# A nanobody against a CHCC-type zinc finger protein

The surface our nanobody covers is a patch of short strands and adjoining loops, where hydrophobic side chains lie among polar ones. It belongs to a zinc finger CHCC-type domain-containing protein from Alphaproteobacteria. Every structure and binding effect you will meet here is computed, not measured.

Here is the target: MAEIQIPHYQNTDGYTVIEIPVKKFKCIGANPPHDHPHIYLDMGKNDSIVCPYCSTLYKYNSQLEKDQTIPPNCLVGN

And here is our starting nanobody: QVQLVESGGGLVQAGGSLRLSCAASGSTISDYGIGWYRQAPGKQRELVAAINIFGEPIYADSVKGRFTLSRDNAKNTVYLQMNSLKPEDTAVYYCNVVNSYQYWGQGTQVTVSS

The predicted pose of the binder on its target:
């Protein structure tokens, strides 16, 4: 069975806030090899969540395209 | 399973100070990222400050320089020191694990009079 692909986000540049178009995702912290343990985060009914490892505040923005972040280029694999 | 209890709220005049406590039981508090949130009547709950598992805090812009978040591992407690309080800080304050929103306690009321 193919798993649903859940986007992974990185914060190598140390932004305080990253806006993303999804509520269910993984945070990896910095890009490898400086990543923290990859952690699943789910905003639930809320519009934001904080990573307990790197303290990145992720905010939901429904106006973003699927591959877009603010600041740009925080989606892993691009 | 960690349980968190908020305390330390009250009525204070503008410019005053309060210290909120988030006491953990059932687990070690430093295993979790802990956040303080607040909700004023008619507004959405908002992040005020959070401390990660390494003890590094972050703050909302509206409270930077006035609020200080700290963790005391011996007392298994996270503290929010609130200085230079303003009427717009009036809210119910909640603490929670930053990556789990399944349960919210009753919170602790902070009221800042002008």
């Amino acid at each position: 069975m193919a798993e649903i692909q859940i986007p992974h986000y990185q914060n190598t540049d140390g932004y305080t806030v990253i806006e993303i178009p999804v509520k269910k995702f993984k945070c990896i912290g910095a890009n490898p090899p400086h990543d923290h343990p990859h952690i699943y985060l789910d905003m639930g009914k809320n519009d934001s969540i904080v990573c307990p490892y790197c303290s990145t505040l992720y905010k939901y923005n429904s106006q973003l395209e699927k591959d877009q972040t603010i600041p740009p280029n925080c989606l892993v694999g691009n | 399973q960690v349980q968190l209890v908020e305390s330390g709220g009250g009525l204070v005049q503008a410019g005053g100070s309060l210290r909120l406590s988030c006491a953990a039981s059932g687990s070690t508090i430093s295993d979790y990222g802990i956040g303080w949130y607040r909700q004023a009547p008619g507004k959405q709950r908002e992040l005020v400050a959070a401390i990660n598992i390494f003890g590094e805090p972050i703050y909302a812009d509206s409270v930077k320089g006035r609020f200080t978040l700290s963790r005391d591992n011996a007392k298994n407690t996270v503290y929010l020191q609130m200085n230079s309080l303003k009427p717009e800080d009036t809210a119910v304050y909640y603490c929670n694990v930053v990556n789990s929103y399944q349960y919210w306690g009753q919170g602790t009321q902070v009221t800042v009079s002008s």

Numbering is sequential along each chain, rather than by an antibody scheme. Each round makes swaps in the incumbent, the best design so far.

## N52A and Y101N

We begin with the binder's Asn52, in CDR2, which hydrogen-bonds to the target's Ser55 and Tyr53 backbone. Tyr101, in CDR3, rests on target Asn46 and Ile49 and bonds to the Ser48 backbone.

The binder with N52A and Y101N is a weaker predicted hit than the incumbent. Ala52 nestles against target Tyr53, Cys54 and Ser55, while Asn101 bonds to the Asp42 backbone. Alanine's methyl cannot hydrogen-bond, which may explain the loss.

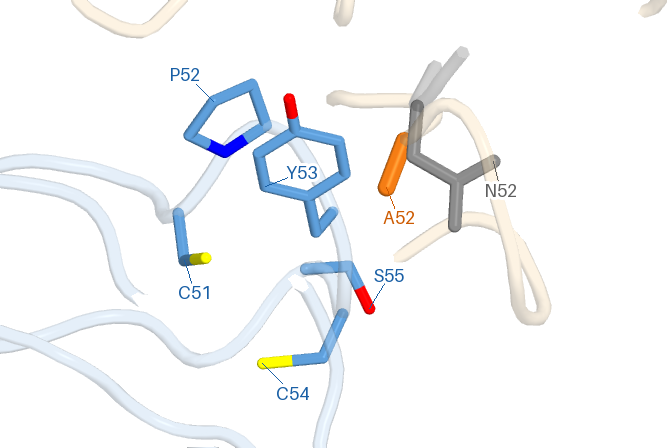
N52A beside target Tyr53, Cys54 and Ser55, with the old side chain gray, the new one orange and target residues blue. Each close-up shows one of several predicted models, with close polar atoms joined by dashes; the description keeps to bonds found in a majority of the models.

## N52R and I53V

Next to Asn52, the binder's Ile53 lies against target Pro52 and Tyr53, sharing a backbone hydrogen bond with that proline.

With N52R and I53V, this binder is predicted to grip the target far worse. No reliable pose emerges. Arginine may be too long here, though valine also trims a hydrophobic contact.

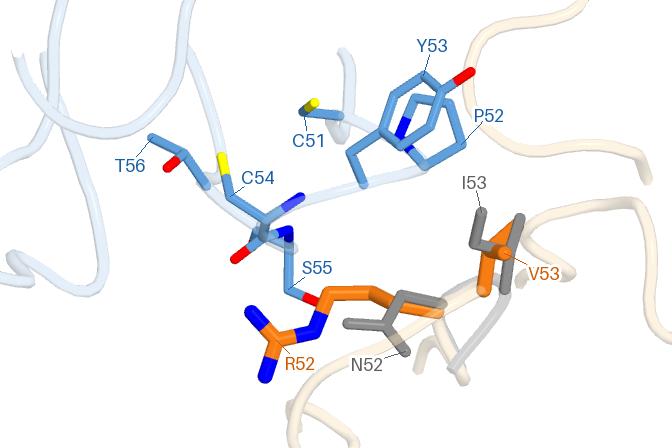
N52R and I53V, overlaid on the earlier pose near target Pro52, Tyr53 and Ser55.

## S100G and Y101N

In CDR3, Ser100 has no steady partner, while Tyr101 leans on target Asn46 and Ile49.

In terms of predicted binding, S100G with Y101N is an improvement, and becomes the incumbent. The pose shifts. Gly100 pairs backbone to backbone with target Asp42, which Asn101 merely grazes. The binder's Gln102 gains bonds to the Met43 and Ser48 backbones, and Val98 picks up Ile49. In exchange, Asn52 loses its Ser55 bond, and Ile58 and Val98 leave target Val50. Glycine's flexibility plausibly lets the loop settle along the target's strand, though both swaps may contribute.

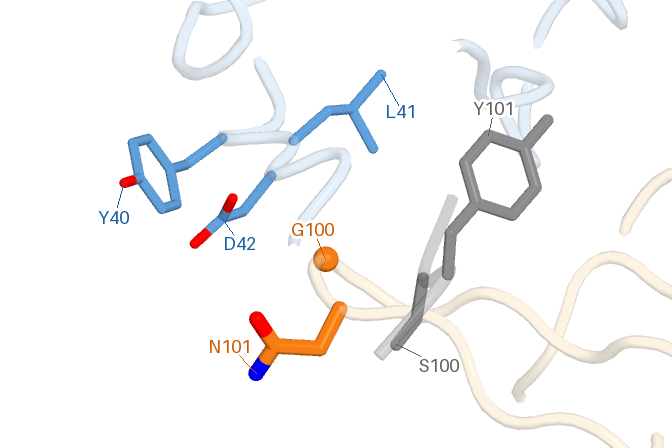
S100G and Y101N near target Tyr40, Leu41 and Asp42, with the old binder overlaid on the new pose.

## A50S and N52F

Back in CDR2, Ala50 just brushes target Val50, and Asn52 still bonds to the Tyr53 backbone.

When you put A50S and N52F into the binder, predicted affinity falls sharply. The placement becomes uncertain. Phenylalanine adds bulk and cannot supply asparagine's bond, a likely cost.

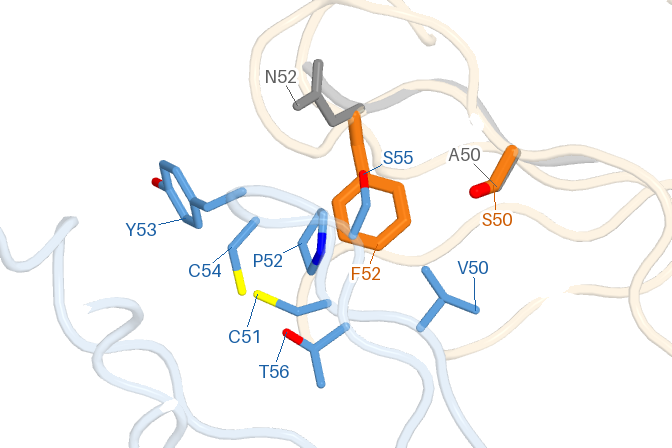
A50S and N52F, overlaid on the earlier pose near target Val50, Tyr53 and Ser55.

## A50L and N52D

Now the alanine beside target Val50 grows, and the asparagine bonded to Tyr53 turns acidic.

As far as predicted binding goes, A50L with N52D is strongly detrimental. We get no dependable pose. Aspartate resembles asparagine in shape but lacks its hydrogen-bond donor, and leucine may crowd Val50.

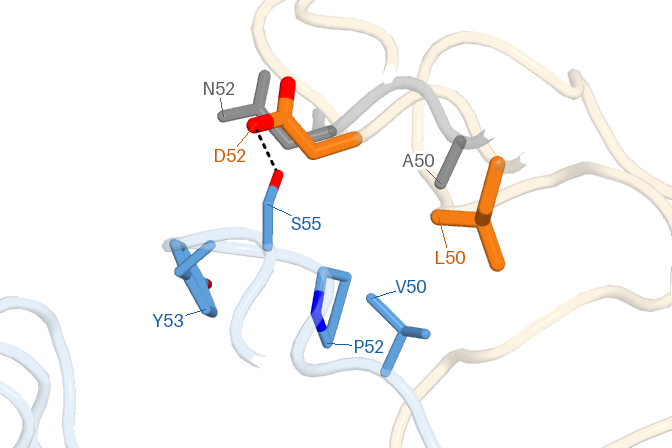
A50L and N52D near target Val50, Tyr53 and Ser55.

## N52Y and I53V

These swaps replace the neighboring CDR2 residues that hold target Pro52 and Tyr53.

The binder with N52Y and I53V is a far weaker predicted hit, without a settled pose. Tyrosine can donate a hydrogen bond, but probably reaches too far. The valine's share remains unknown.

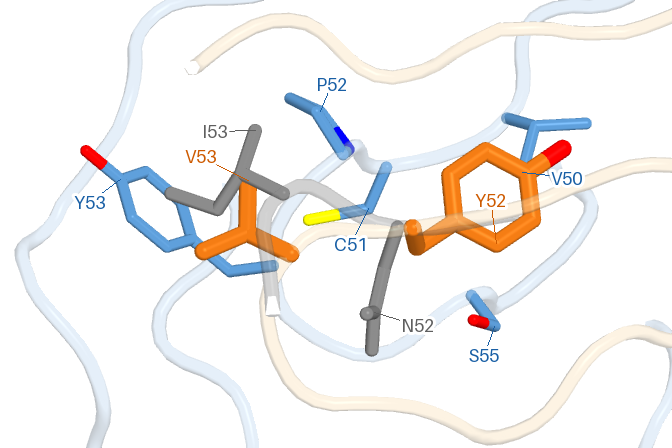
N52Y and I53V near target Pro52, Tyr53 and Ser55.

## I53M and I58L

Both CDR2 isoleucines change: Ile53, against target Pro52 and Tyr53, and Ile58, against Ser55.

With I53M and I58L, the modelled grip is much worse, and no trustworthy complex forms. Both replacements are hydrophobic, so isoleucine's shape, branched close to the backbone, may matter at one or both positions.

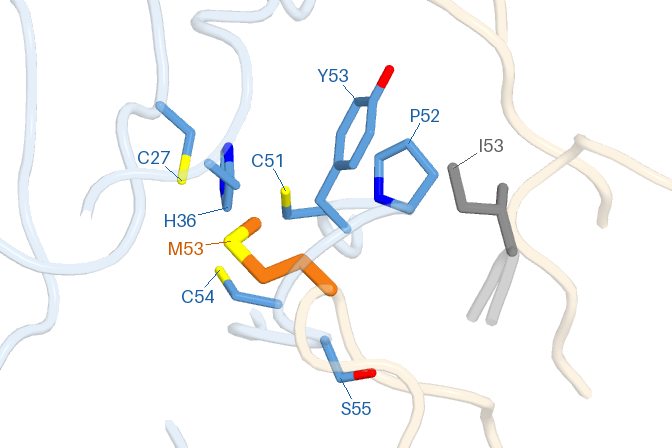
I53M, overlaid on the earlier pose near target Pro52 and Tyr53.

## I53Y, I58P, G100R and N101Y

Those isoleucines change again, along with Gly100, bonded to target Asp42, and Asn101, which skims it.

In terms of predicted binding, this set is a long step backward. The pose is unresolved. Disturbing both loops together may be too much, and we cannot single out one swap.

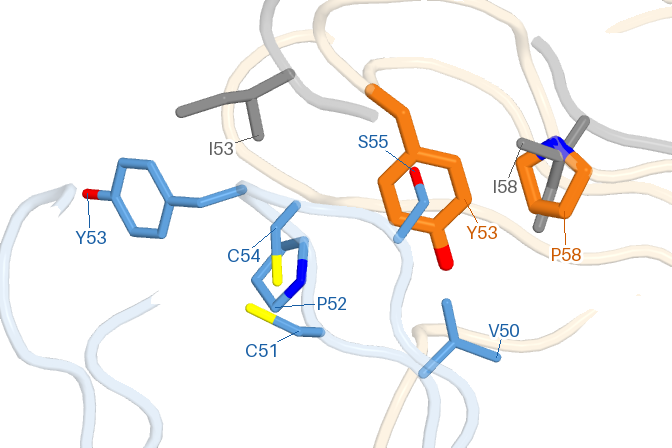
I53Y and I58P, overlaid on the earlier pose near target Val50, Tyr53 and Ser55.

## A50P, I58G, N99R and G100A

The binder's Ala50 and Asn99 lightly touch target Val50 and Ile39, respectively. Ile58 meets Ser55, and Gly100 bonds to Asp42.

Put these four swaps in, and computed affinity plunges. No convincing placement remains. Proline could distort the binder's strand, while glycine at 58 removes a packing side chain.

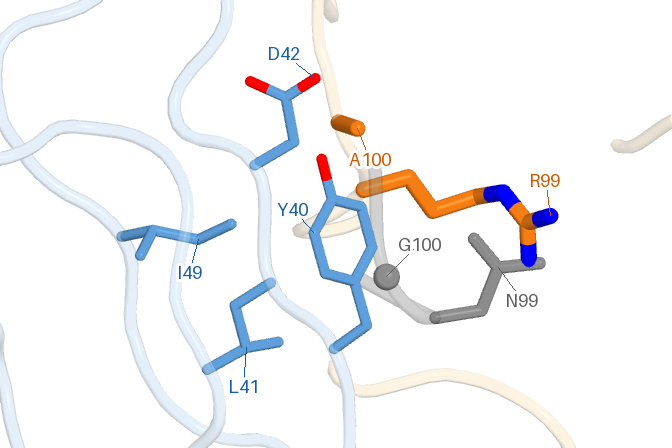
N99R and G100A, overlaid on the earlier pose near target Tyr40, Asp42 and Ile49.

## V98L and N99V

In CDR3, Val98 sits against target Ile49 and Pro52, while Asn99 hardly reaches Ile39.

For predicted binding, V98L with N99V is highly detrimental. The binder shifts, placing Leu98 on target Val50 and Pro52, and Val99 on Leu41 and Pro52. Asn52 regains Ser55, but Gly100 and Gln102 lose their bonds to the target's backbone. The new hydrophobic packing seems a poor trade for those bonds.

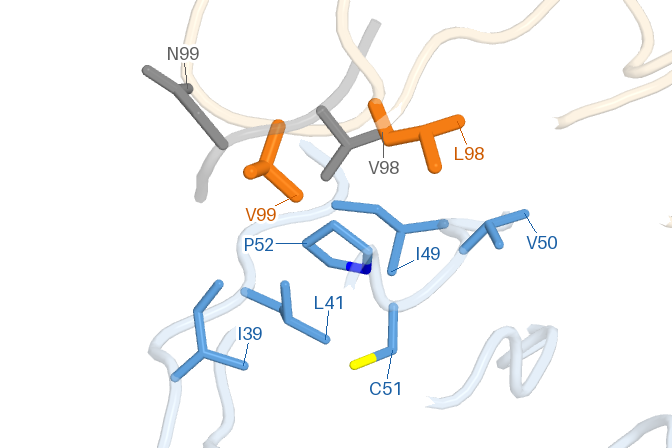
V98L and N99V near target Leu41, Val50 and Pro52.

## G33P and I53L

Gly33, in CDR1, grazes target Pro52, the residue Ile53 both packs against and bonds to.

The binder with G33P and I53L is a much weaker predicted hit, and its position is unclear. Proline may strain CDR1, or leucine may fit less snugly than isoleucine.

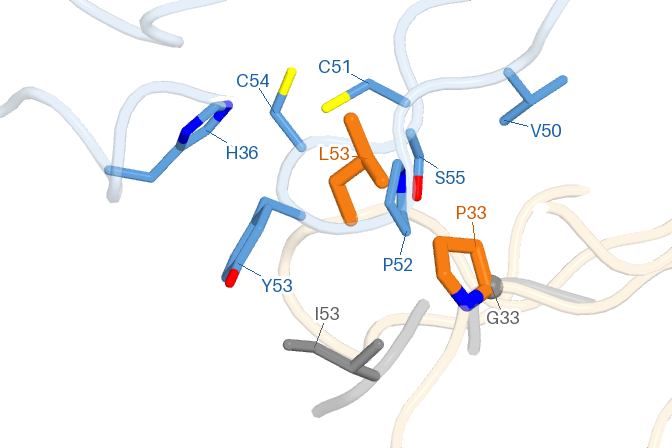
G33P and I53L, overlaid on the earlier pose near target Pro52 and Tyr53.

## G33A and G100S

Two glycines acquire side chains: Gly33, beside target Pro52, and Gly100, bonded to Asp42.

With G33A and G100S, this binder is expected to grip far worse. It finds no clear pose. The starting design docked with Ser100, so crowding at 33 is a reasonable suspicion.

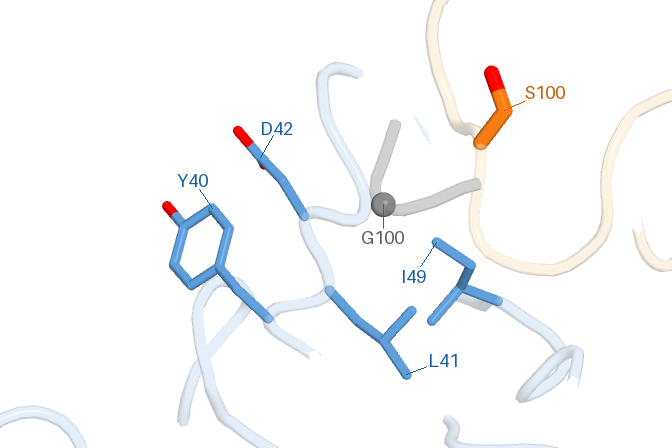
G100S, overlaid on the earlier pose near target Tyr40, Leu41 and Asp42.

## I34S, F54Y, N99D and N101R

Ile34, in CDR1, has no steady target contact. Phe54, in CDR2, rests on target Tyr53, while Asn99 and Asn101 brush Ile39 and Asp42, respectively.

In terms of predicted binding, this set improves on the incumbent and replaces it. The new residues make much the same contacts as the old. Elsewhere, Ala50 settles onto target Val50, and Asn52 gains Pro52 and its Ser55 bond, although framework Trp104 loses a bond to Asn46. CDR2 may be better seated, but the contacts do not tell us which swap helps.

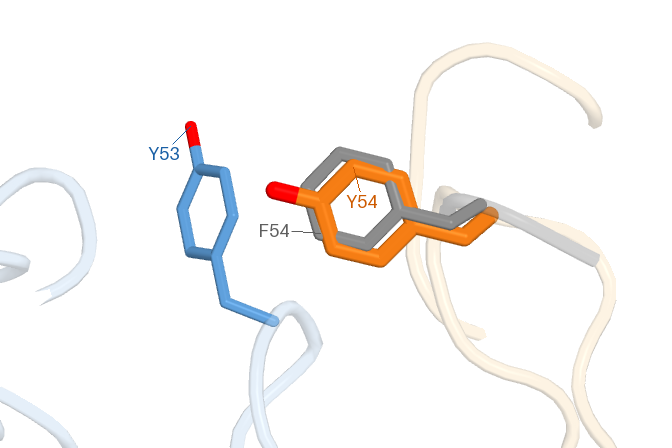
F54Y beside target Tyr53.

## N52V and I53D

The binder's Asn52 now engages target Pro52, Tyr53 and Ser55, with Ile53 packed alongside.

When you introduce N52V and I53D, predicted affinity drops steeply, leaving no credible pose. The pair probably mismatches this surface twice, removing side-chain hydrogen bonds and putting charge against hydrophobic rings.

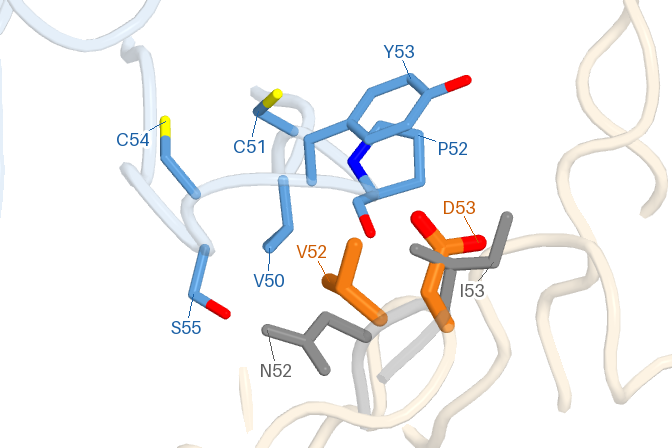
N52V and I53D, overlaid on the earlier pose near target Pro52, Tyr53 and Ser55.

## Y32N and V98N

Tyr32, in CDR1, makes no lasting target contact, while Val98 lies on target Ile49 and Pro52.

As far as predicted binding goes, Y32N with V98N is beneficial, giving us a new incumbent. Asn32 also lacks a steady partner. Asn98 keeps valine's packing and adds a hydrogen bond to the target's Val50 backbone. That bond is the likeliest reason, though the swap is not tested alone.

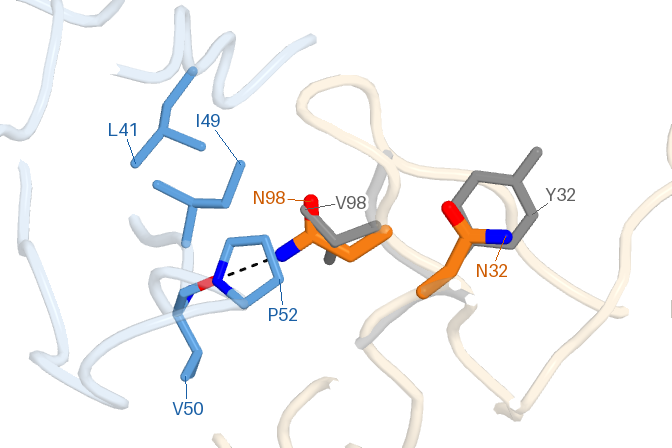
Y32N and V98N, with target Ile49, Val50 and Pro52.

## D99N and G100S

The binder's Asp99 skims target Ile39, and Gly100 holds its backbone bond to Asp42.

The binder with D99N and G100S is a weaker predicted hit, so the incumbent stays. Asn99 still only skims Ile39. Ser100 keeps the Asp42 bond, and even packs against Tyr40 and bonds to its backbone. The contacts do not explain the loss; reduced flexibility or the missing charge might.

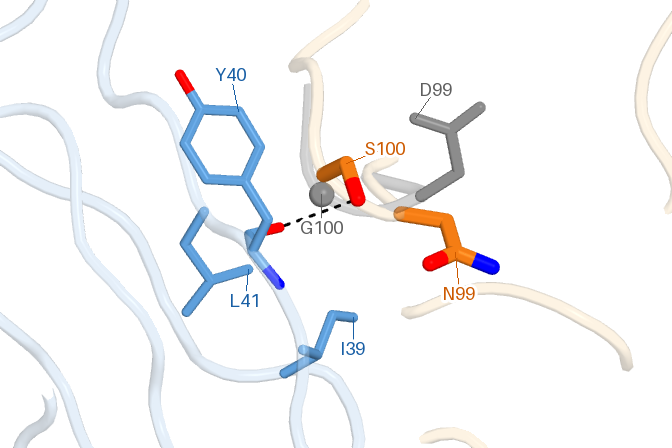
D99N and G100S near target Ile39, Tyr40 and Leu41.

## What this target wants

The best design carries Y32N, I34S, F54Y, V98N, N99D, S100G and Y101R. Its predicted binding is far better than the start's, with a confidently modelled interface.

Here is its sequence: QVQLVESGGGLVQAGGSLRLSCAASGSTISDNGSGWYRQAPGKQRELVAAINIYGEPIYADSVKGRFTLSRDNAKNTVYLQMNSLKPEDTAVYYCNVNDGRQYWGQGTQVTVSS

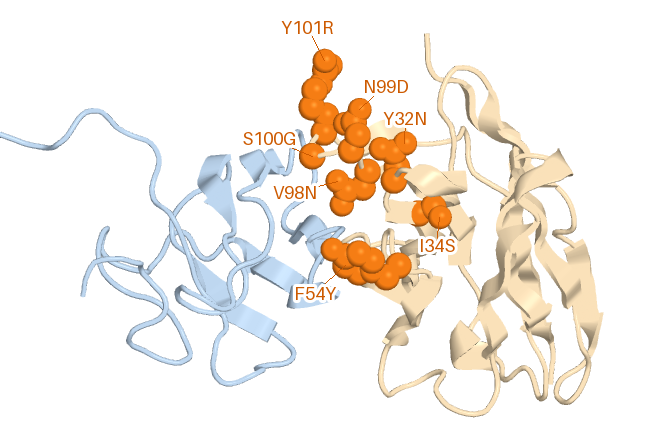
The final complex, with the target pale blue, the binder pale orange and side chains changed from the start as orange spheres.

In CDR2, the predictions favor a compact hydrogen-bonding asparagine at 52, facing target Tyr53 and Ser55. Around it they favor isoleucine at 53 against Pro52, an aromatic at 54 against Tyr53, and small Ala50 and branched Ile58 over Val50. Framework Leu47 covers target Val50 and Leu57, while Gln44 and Trp104 meet Asp47 and Asn46, respectively.

In CDR3, they favor hydrogen bonds to the target's backbone: a small amide at 98 for Val50, flexible glycine at 100 for Asp42, and Gln102 for Met43 and Ser48.

They argue against replacing Asn52 or Ile53, enlarging Gly33, or trading CDR3's bonds for hydrophobic bulk. Every swap came with company, though, so each preference for a single position is an inference.